Target, the OTU domain of putative ubiquitin thioesterase 232R from Invertebrate iridescent virus 3: YTVKQVSGDGNCLFRSVCKSIRALRGEKFTHRQLRQMVVDYLRENPEFLQVYLEYVARQRDNSLPSTEQYLSEMSKCGTWGDLICLKTLSEILKVQFNLLILNTKQFQMVSSQDDYPDVIPLGYIDNYHYTSLVPI

Starting binder, a 117-residue nanobody: EVQLVESGGGLVQPGRSLTLSCAASGFISSNYIMGWYRQAPGKQRELVAAILDFEKFYADSVKGRFTISRDNAKNSIYLQMNSLRPEDTALYYCAADDLGKKDADYWGQGTQVTVSS

The site includes a helical stretch of the target from E47 to R60, the helical residues L83, I84 and K87, and a strand and loop from Q108 to D114. All three binder CDRs and part of the framework touch it. Numbering is sequential along each chain and follows no antibody scheme.

All structures and outcomes here are computed rather than measured, and may not reflect real binding. Each design is made from, and compared with, the best so far, called the incumbent.

## Design 1: D53I

What would you expect if D53I were made in the binder's CDR2?

Expect weaker binding. The aspartate forms a salt bridge with target K87 and rests against target L83, Q108 and V110. Isoleucine cannot pair with the lysine, which may explain the loss, but the new complex is too uncertain to interpret. The starting binder remains the incumbent.

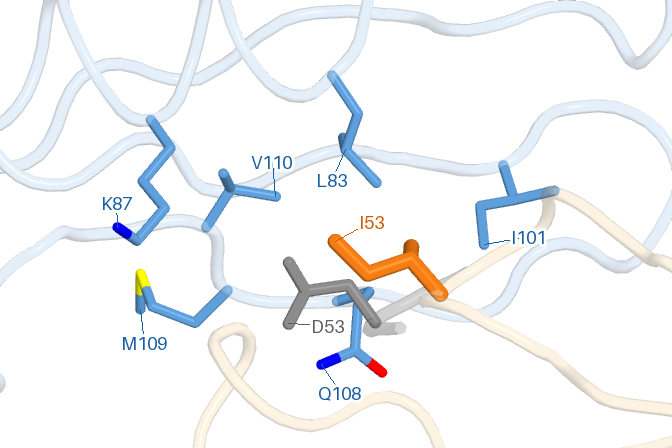
D53I beside target L83, K87, Q108 and V110, with the old side chain gray, the new one orange and target residues blue. These views use one predicted model apiece and draw its polar contacts as dashes; the discussion ignores those that don't recur across predictions.

## Design 2: S30N

How does S30N, in CDR1, alter recognition of the target?

Predicted recognition is about the same, so the incumbent stays. Both residues hydrogen-bond to target K87 through their own backbone, and both bond to target S111. One small polar side chain apparently substitutes for the other.

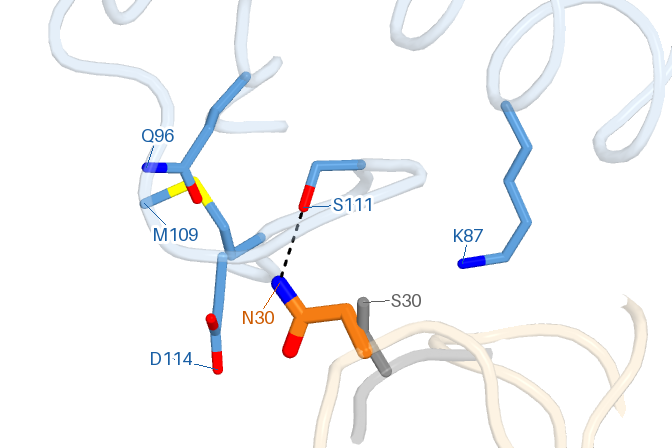
S30N with target K87, S111 and D114.

## Design 3: S29N

Is it true that S29N, in CDR1, would leave binding unaffected?

Yes, predicted binding is essentially unaffected. Serine and asparagine each only graze target D114, so this position seems to contribute little. The replacement is not kept.

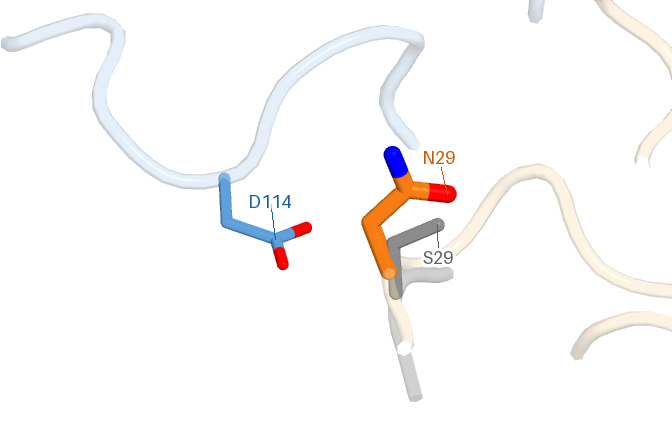
S29N with target D114.

## Design 4: D98Y

Is D98Y, in CDR3, deleterious to binding?

No, it is predicted to be advantageous, and this design becomes the incumbent. The aspartate has no stable contact with the target, and the tyrosine merely brushes target V51. The replacement trades a negative charge for an aromatic ring, but the contacts do not explain the gain.

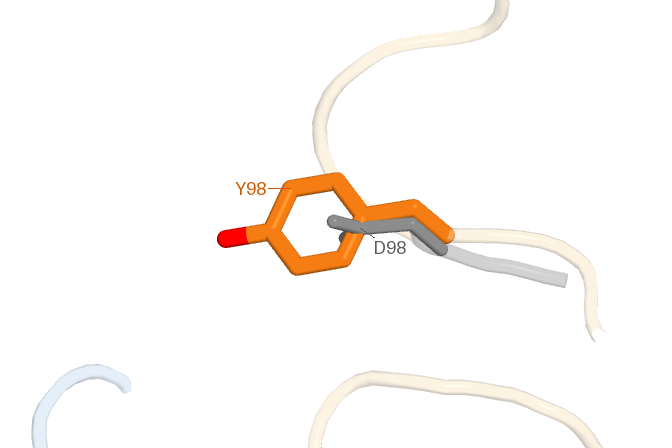
D98Y, with no target residue near enough to draw.

## Design 5: G100F/K102R

What would you expect from G100F/K102R in CDR3?

Expect stronger binding; both replacements are carried forward. Glycine scarcely reaches target E47 and F48, whereas phenylalanine settles against target F48, K87 and S112. The incumbent's K102 only skims the target helix, while arginine lies against target Q50 and forms a salt bridge with E54. Nonpolar burial and charge pairing could both help, and this design cannot separate them.

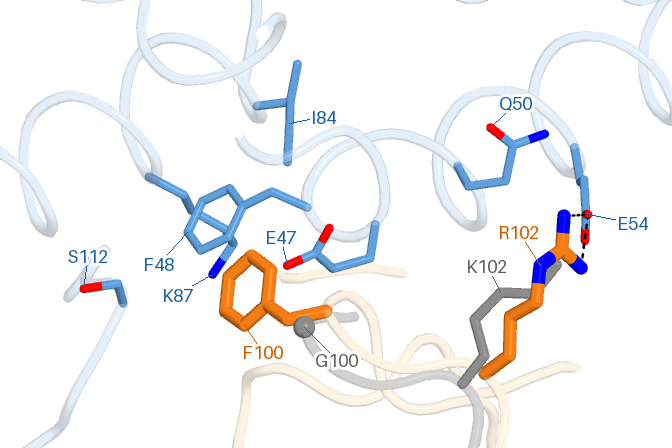
G100F/K102R with target F48, Q50, E54, K87 and S112.

## Design 6: L99V

How does L99V, in the binder's CDR3, change recognition?

Predicted recognition improves, giving a new incumbent. Leucine touches target Y52, I84 and K87; valine keeps only Y52, while binder F100 gains contact with target I84. The shorter side chain may leave room for the neighbouring ring to fit more closely.

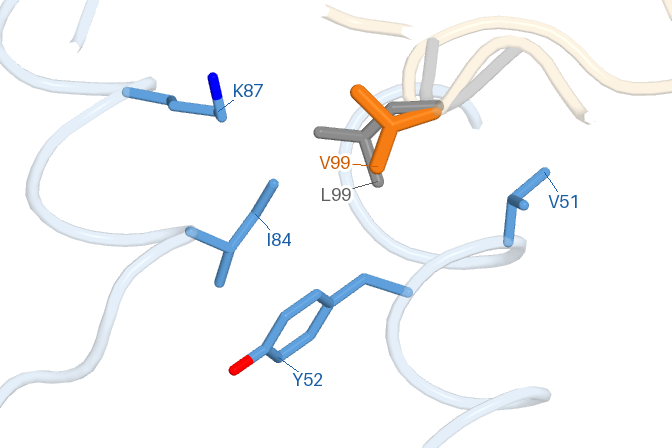
Binder L99V with target V51, Y52, I84 and K87.

## Design 7: D53S

Would D53S, in CDR2, leave binding unaffected?

Not quite: predicted binding drops slightly, and aspartate stays. Serine still touches target L83, but the salt bridge to target K87 becomes a hydrogen bond. Packing against target Q108 and V110 gives way to a backbone hydrogen bond with Q108. Together with D53I, this suggests that the lysine favors a polar partner, ideally a negative one.

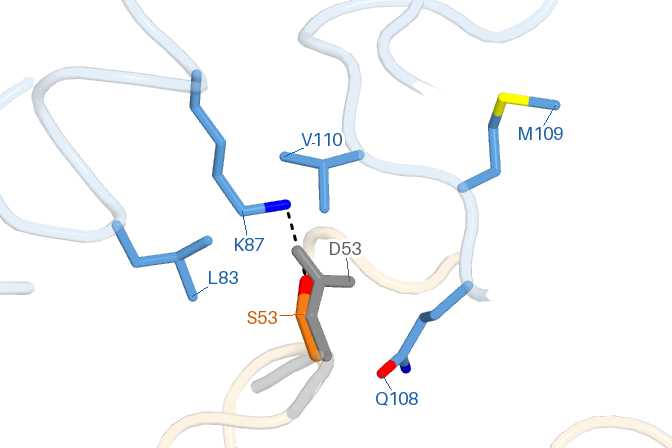
D53S with target L83, K87, Q108 and V110.

## Design 8: A59Q

Is A59Q, in CDR2, deleterious to binding?

No, it is predicted to be neutral, and it is not kept. Alanine and glutamine alike make only glancing contact with target Q59, so the added amide appears to find no useful partner.

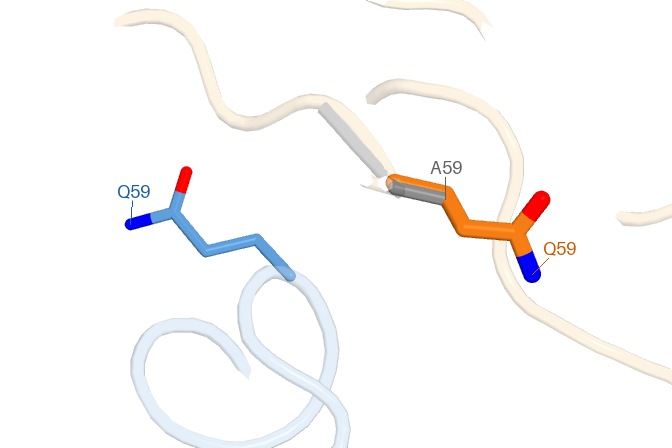
Binder A59Q with target Q59.

## Design 9: F100K

What would you expect if F100K were made in CDR3?

Expect weaker binding, so the incumbent holds. Phenylalanine contacts target F48, I84, K87 and S112. Lysine keeps F48 and S112 and bonds to the S112 backbone, but loses I84 and K87. Binder V99 also loses target Y52. A flexible, charged chain probably covers this partly nonpolar patch less well than a ring.

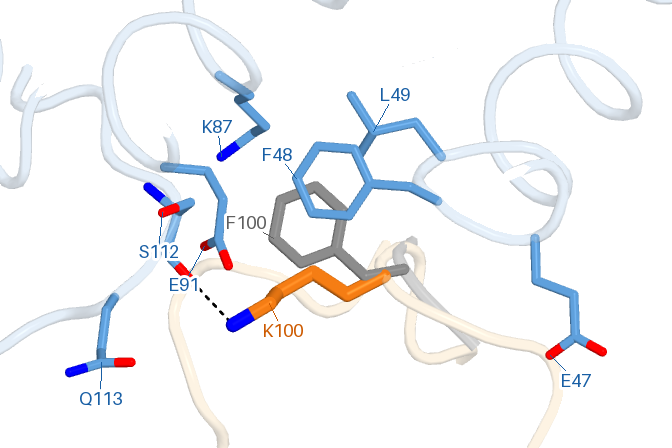
F100K with target F48, K87 and S112.

## Design 10: V99L/F100K

How does V99L/F100K, in CDR3, alter recognition?

Predicted recognition worsens greatly, and neither replacement is kept. Leucine adds target V51, I84 and K87 to valine's contact with Y52. Lysine loses the ring's contacts with target I84 and K87, though it forms a salt bridge with target E91. The loss exceeds that of F100K alone, suggesting that valine suits position 99 even without the neighbouring ring. More contacts need not mean a better design.

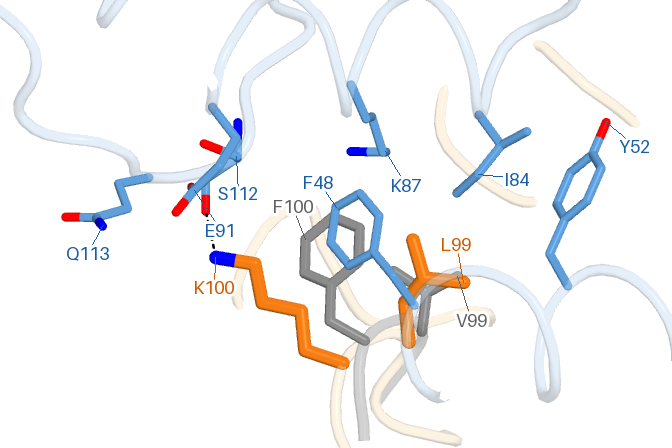
V99L/F100K with target F48, Y52, I84, K87 and E91.

## Design 11: F100Q

Is it true that F100Q, in CDR3, would leave binding unaffected?

No, predicted binding drops sharply, and phenylalanine stays. Glutamine retains target F48 but gives up I84, K87 and S112. Since an uncharged polar residue also fares badly, lysine's charge is unlikely to be the whole problem; the missing hydrophobic ring is the common factor.

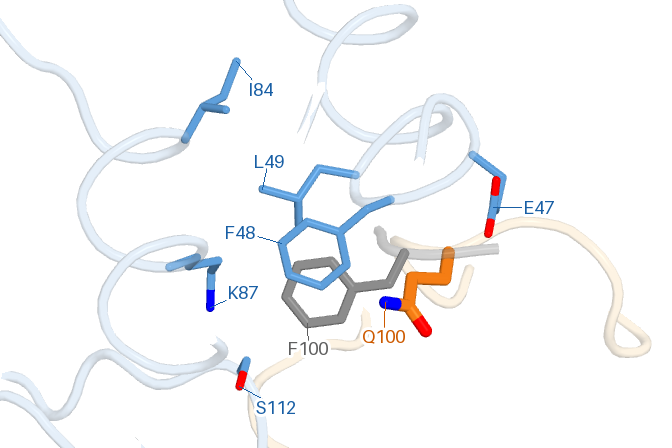
F100Q with target F48, I84, K87 and S112.

## Design 12: F100K/R102K

Is F100K/R102K, in CDR3, deleterious to binding?

Yes, it is predicted to be strongly deleterious and is discarded. Binder K100 pairs with target E91 but lacks the ring's contacts with I84 and K87. Binder K102 preserves the salt bridge to target E54 and adds contact with V51. Losing the ring probably matters, but the contacts do not clearly explain why the pair fares worse than F100K alone.

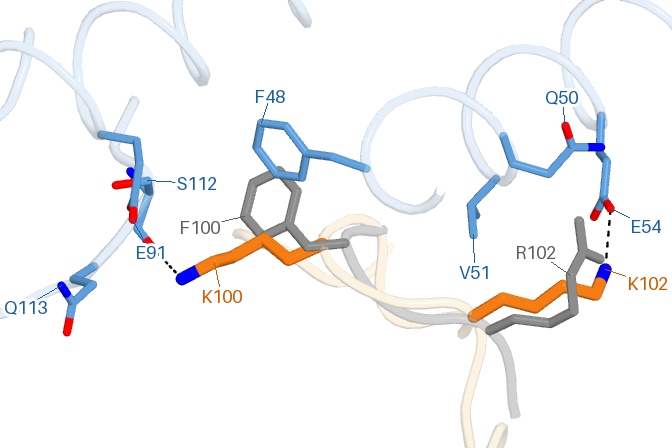
F100K/R102K with target F48, V51, E54, E91 and S112.

## Design 13: E55Y

What would you expect from E55Y in the binder's CDR2?

Expect roughly unchanged binding; the incumbent stays. Glutamate hydrogen-bonds to target Y52 and Y128 and touches L83. Tyrosine instead lies against target D82, L83 and Y128 and bonds to the L83 backbone. The new interactions seem to offset those lost.

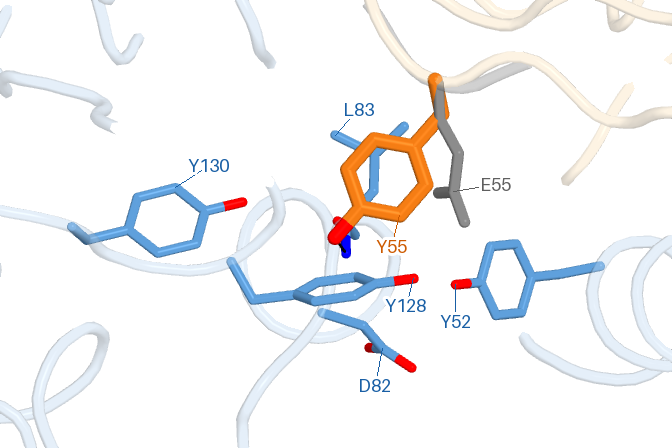
E55Y with target Y52, D82, L83 and Y128.

## Design 14: D97E/R102P

How does D97E/R102P, in CDR3, change recognition?

Predicted recognition worsens, and the pair is dropped. Glutamate keeps aspartate's hydrogen bond to target Y55 and gains a salt bridge with target R58, but approaches the like charge of E54. Proline touches target E47, Q50 and V51, forfeiting arginine's salt bridge to E54. Repulsion, the lost pairing or a constrained loop could be responsible; neither replacement is tested alone.

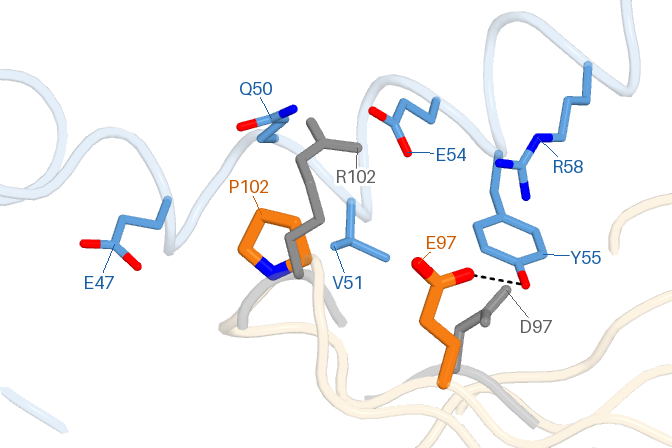
D97E/R102P with target Q50, V51, E54, Y55 and R58.

## Design 15: A50L/E55Y

Would A50L/E55Y, in CDR2, leave binding unaffected?

No, predicted binding falls steeply, and the incumbent holds. Binder A50 sits against target Y55, and binder E55 bonds to target Y52 and Y128. The altered binder cannot be placed reliably, so its contacts are unknown. Because E55Y alone is about neutral, suspicion falls on A50L, whose larger side chain may crowd target Y55.

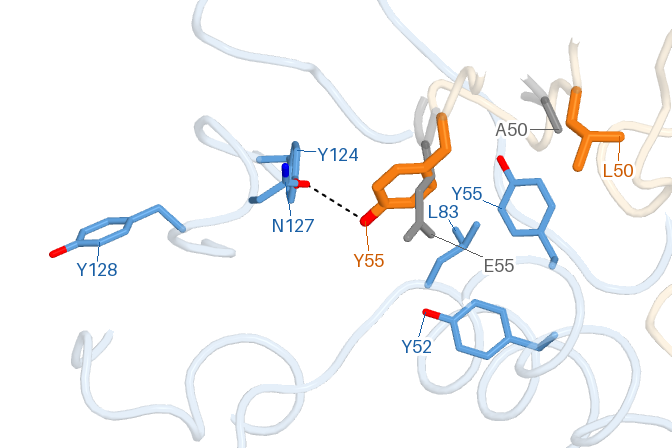
A50L/E55Y with target Y52, Y55, L83 and Y128.

## Design 16: E55I

Is E55I, in CDR2, deleterious to binding?

Yes, it is predicted to be deleterious, so glutamate stays. Isoleucine keeps contact with target L83 but loses the hydrogen bonds to target Y52 and Y128. Neighbouring binder F54 also shifts from target L83 and V110 toward I101 and Y130. As tyrosine is tolerated, position 55 appears to need hydrogen bonding more than a negative charge.

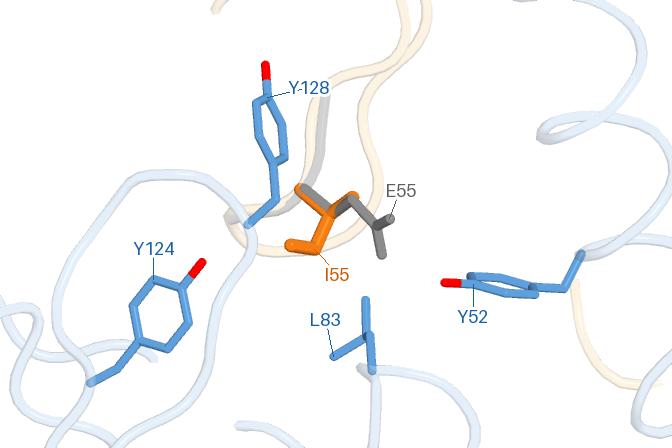
E55I with target Y52, L83, Y124 and Y128.

## Design 17: R102K

What would you expect if R102K alone were made in CDR3?

Expect about the same binding; arginine is retained. Either positive side chain forms the salt bridge with target E54. This points to G100F as the likelier source of the gain in design 5, although design 12 suggests that the choice at 102 can matter once the ring is gone.

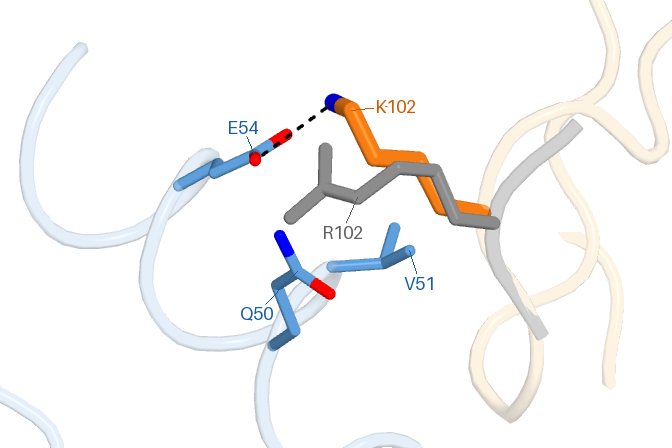
R102K with target Q50, V51 and E54.

## Design 18: K56L

How does K56L, in CDR2, alter recognition?

Predicted recognition is essentially unchanged, and the incumbent stays. Both lysine and leucine hardly reach target Q59, so swapping a charge for a nonpolar group probably has little bearing on the interface.

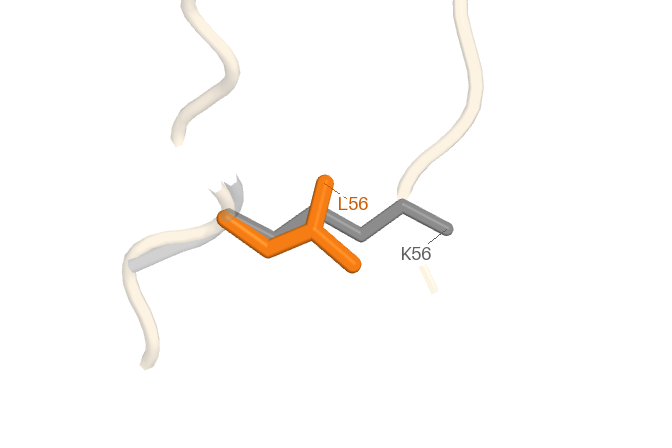
K56L, with no target residue close enough to show.

## Design 19: N31K

Is it true that N31K, in CDR1, would leave binding unaffected?

No, predicted binding drops greatly, and asparagine stays. It hydrogen-bonds to target K87 and to the backbone of target S111 and S112. Lysine exchanges these bonds for a salt bridge with target D114. A short amide can both donate and accept hydrogen bonds, and a long, positive chain apparently cannot take its place beside target K87.

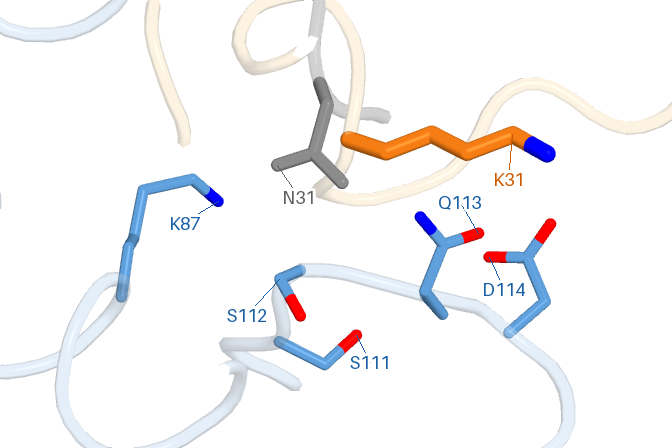
N31K with target K87, S111, S112 and D114.

## The final incumbent

Design 6 is the best overall. It carries D98Y/L99V/G100F/K102R and is predicted to bind far better than the starting nanobody.

Its sequence: EVQLVESGGGLVQPGRSLTLSCAASGFISSNYIMGWYRQAPGKQRELVAAILDFEKFYADSVKGRFTISRDNAKNSIYLQMNSLRPEDTALYYCAADYVFKRDADYWGQGTQVTVSS

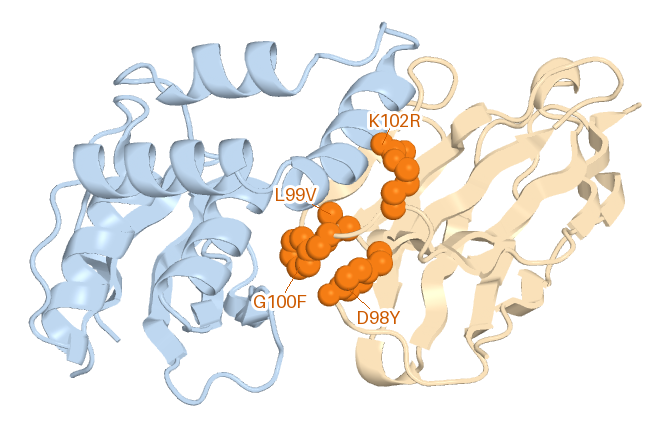
The whole final complex, with the target pale blue, the binder pale orange and side chains that differ from the start as orange spheres.

## What this target wants

In the binder's CDR3, the predictions favor phenylalanine at 100 against target F48, I84 and K87, with a compact valine at 99 against target Y52. Arginine or lysine at 102 can pair with target E54. Tyrosine is favored over aspartate at 98, for reasons the contacts leave open.

In CDR1 and CDR2, they favor well-placed polar groups: asparagine at 31 for the target's S111 and S112 backbone, aspartate at 53 for target K87, and a hydrogen-bonding glutamate or tyrosine at 55. Binder I33, Y37, L47, A50, F57 and D97 surround target Y55, and position 50 probably needs to stay small. Binder L52 and F54 supply nonpolar contact with target L83, though neither is varied.

The predictions argue against lysine or glutamine at binder position 100, isoleucine at 53 or 55, lysine at 31, and the pairs D97E/R102P and A50L/E55Y. New salt bridges to target E91 or D114 do not make up for lost packing or hydrogen bonds. The replacements tried at binder positions 29, 30, 56 and 59 make little predicted difference.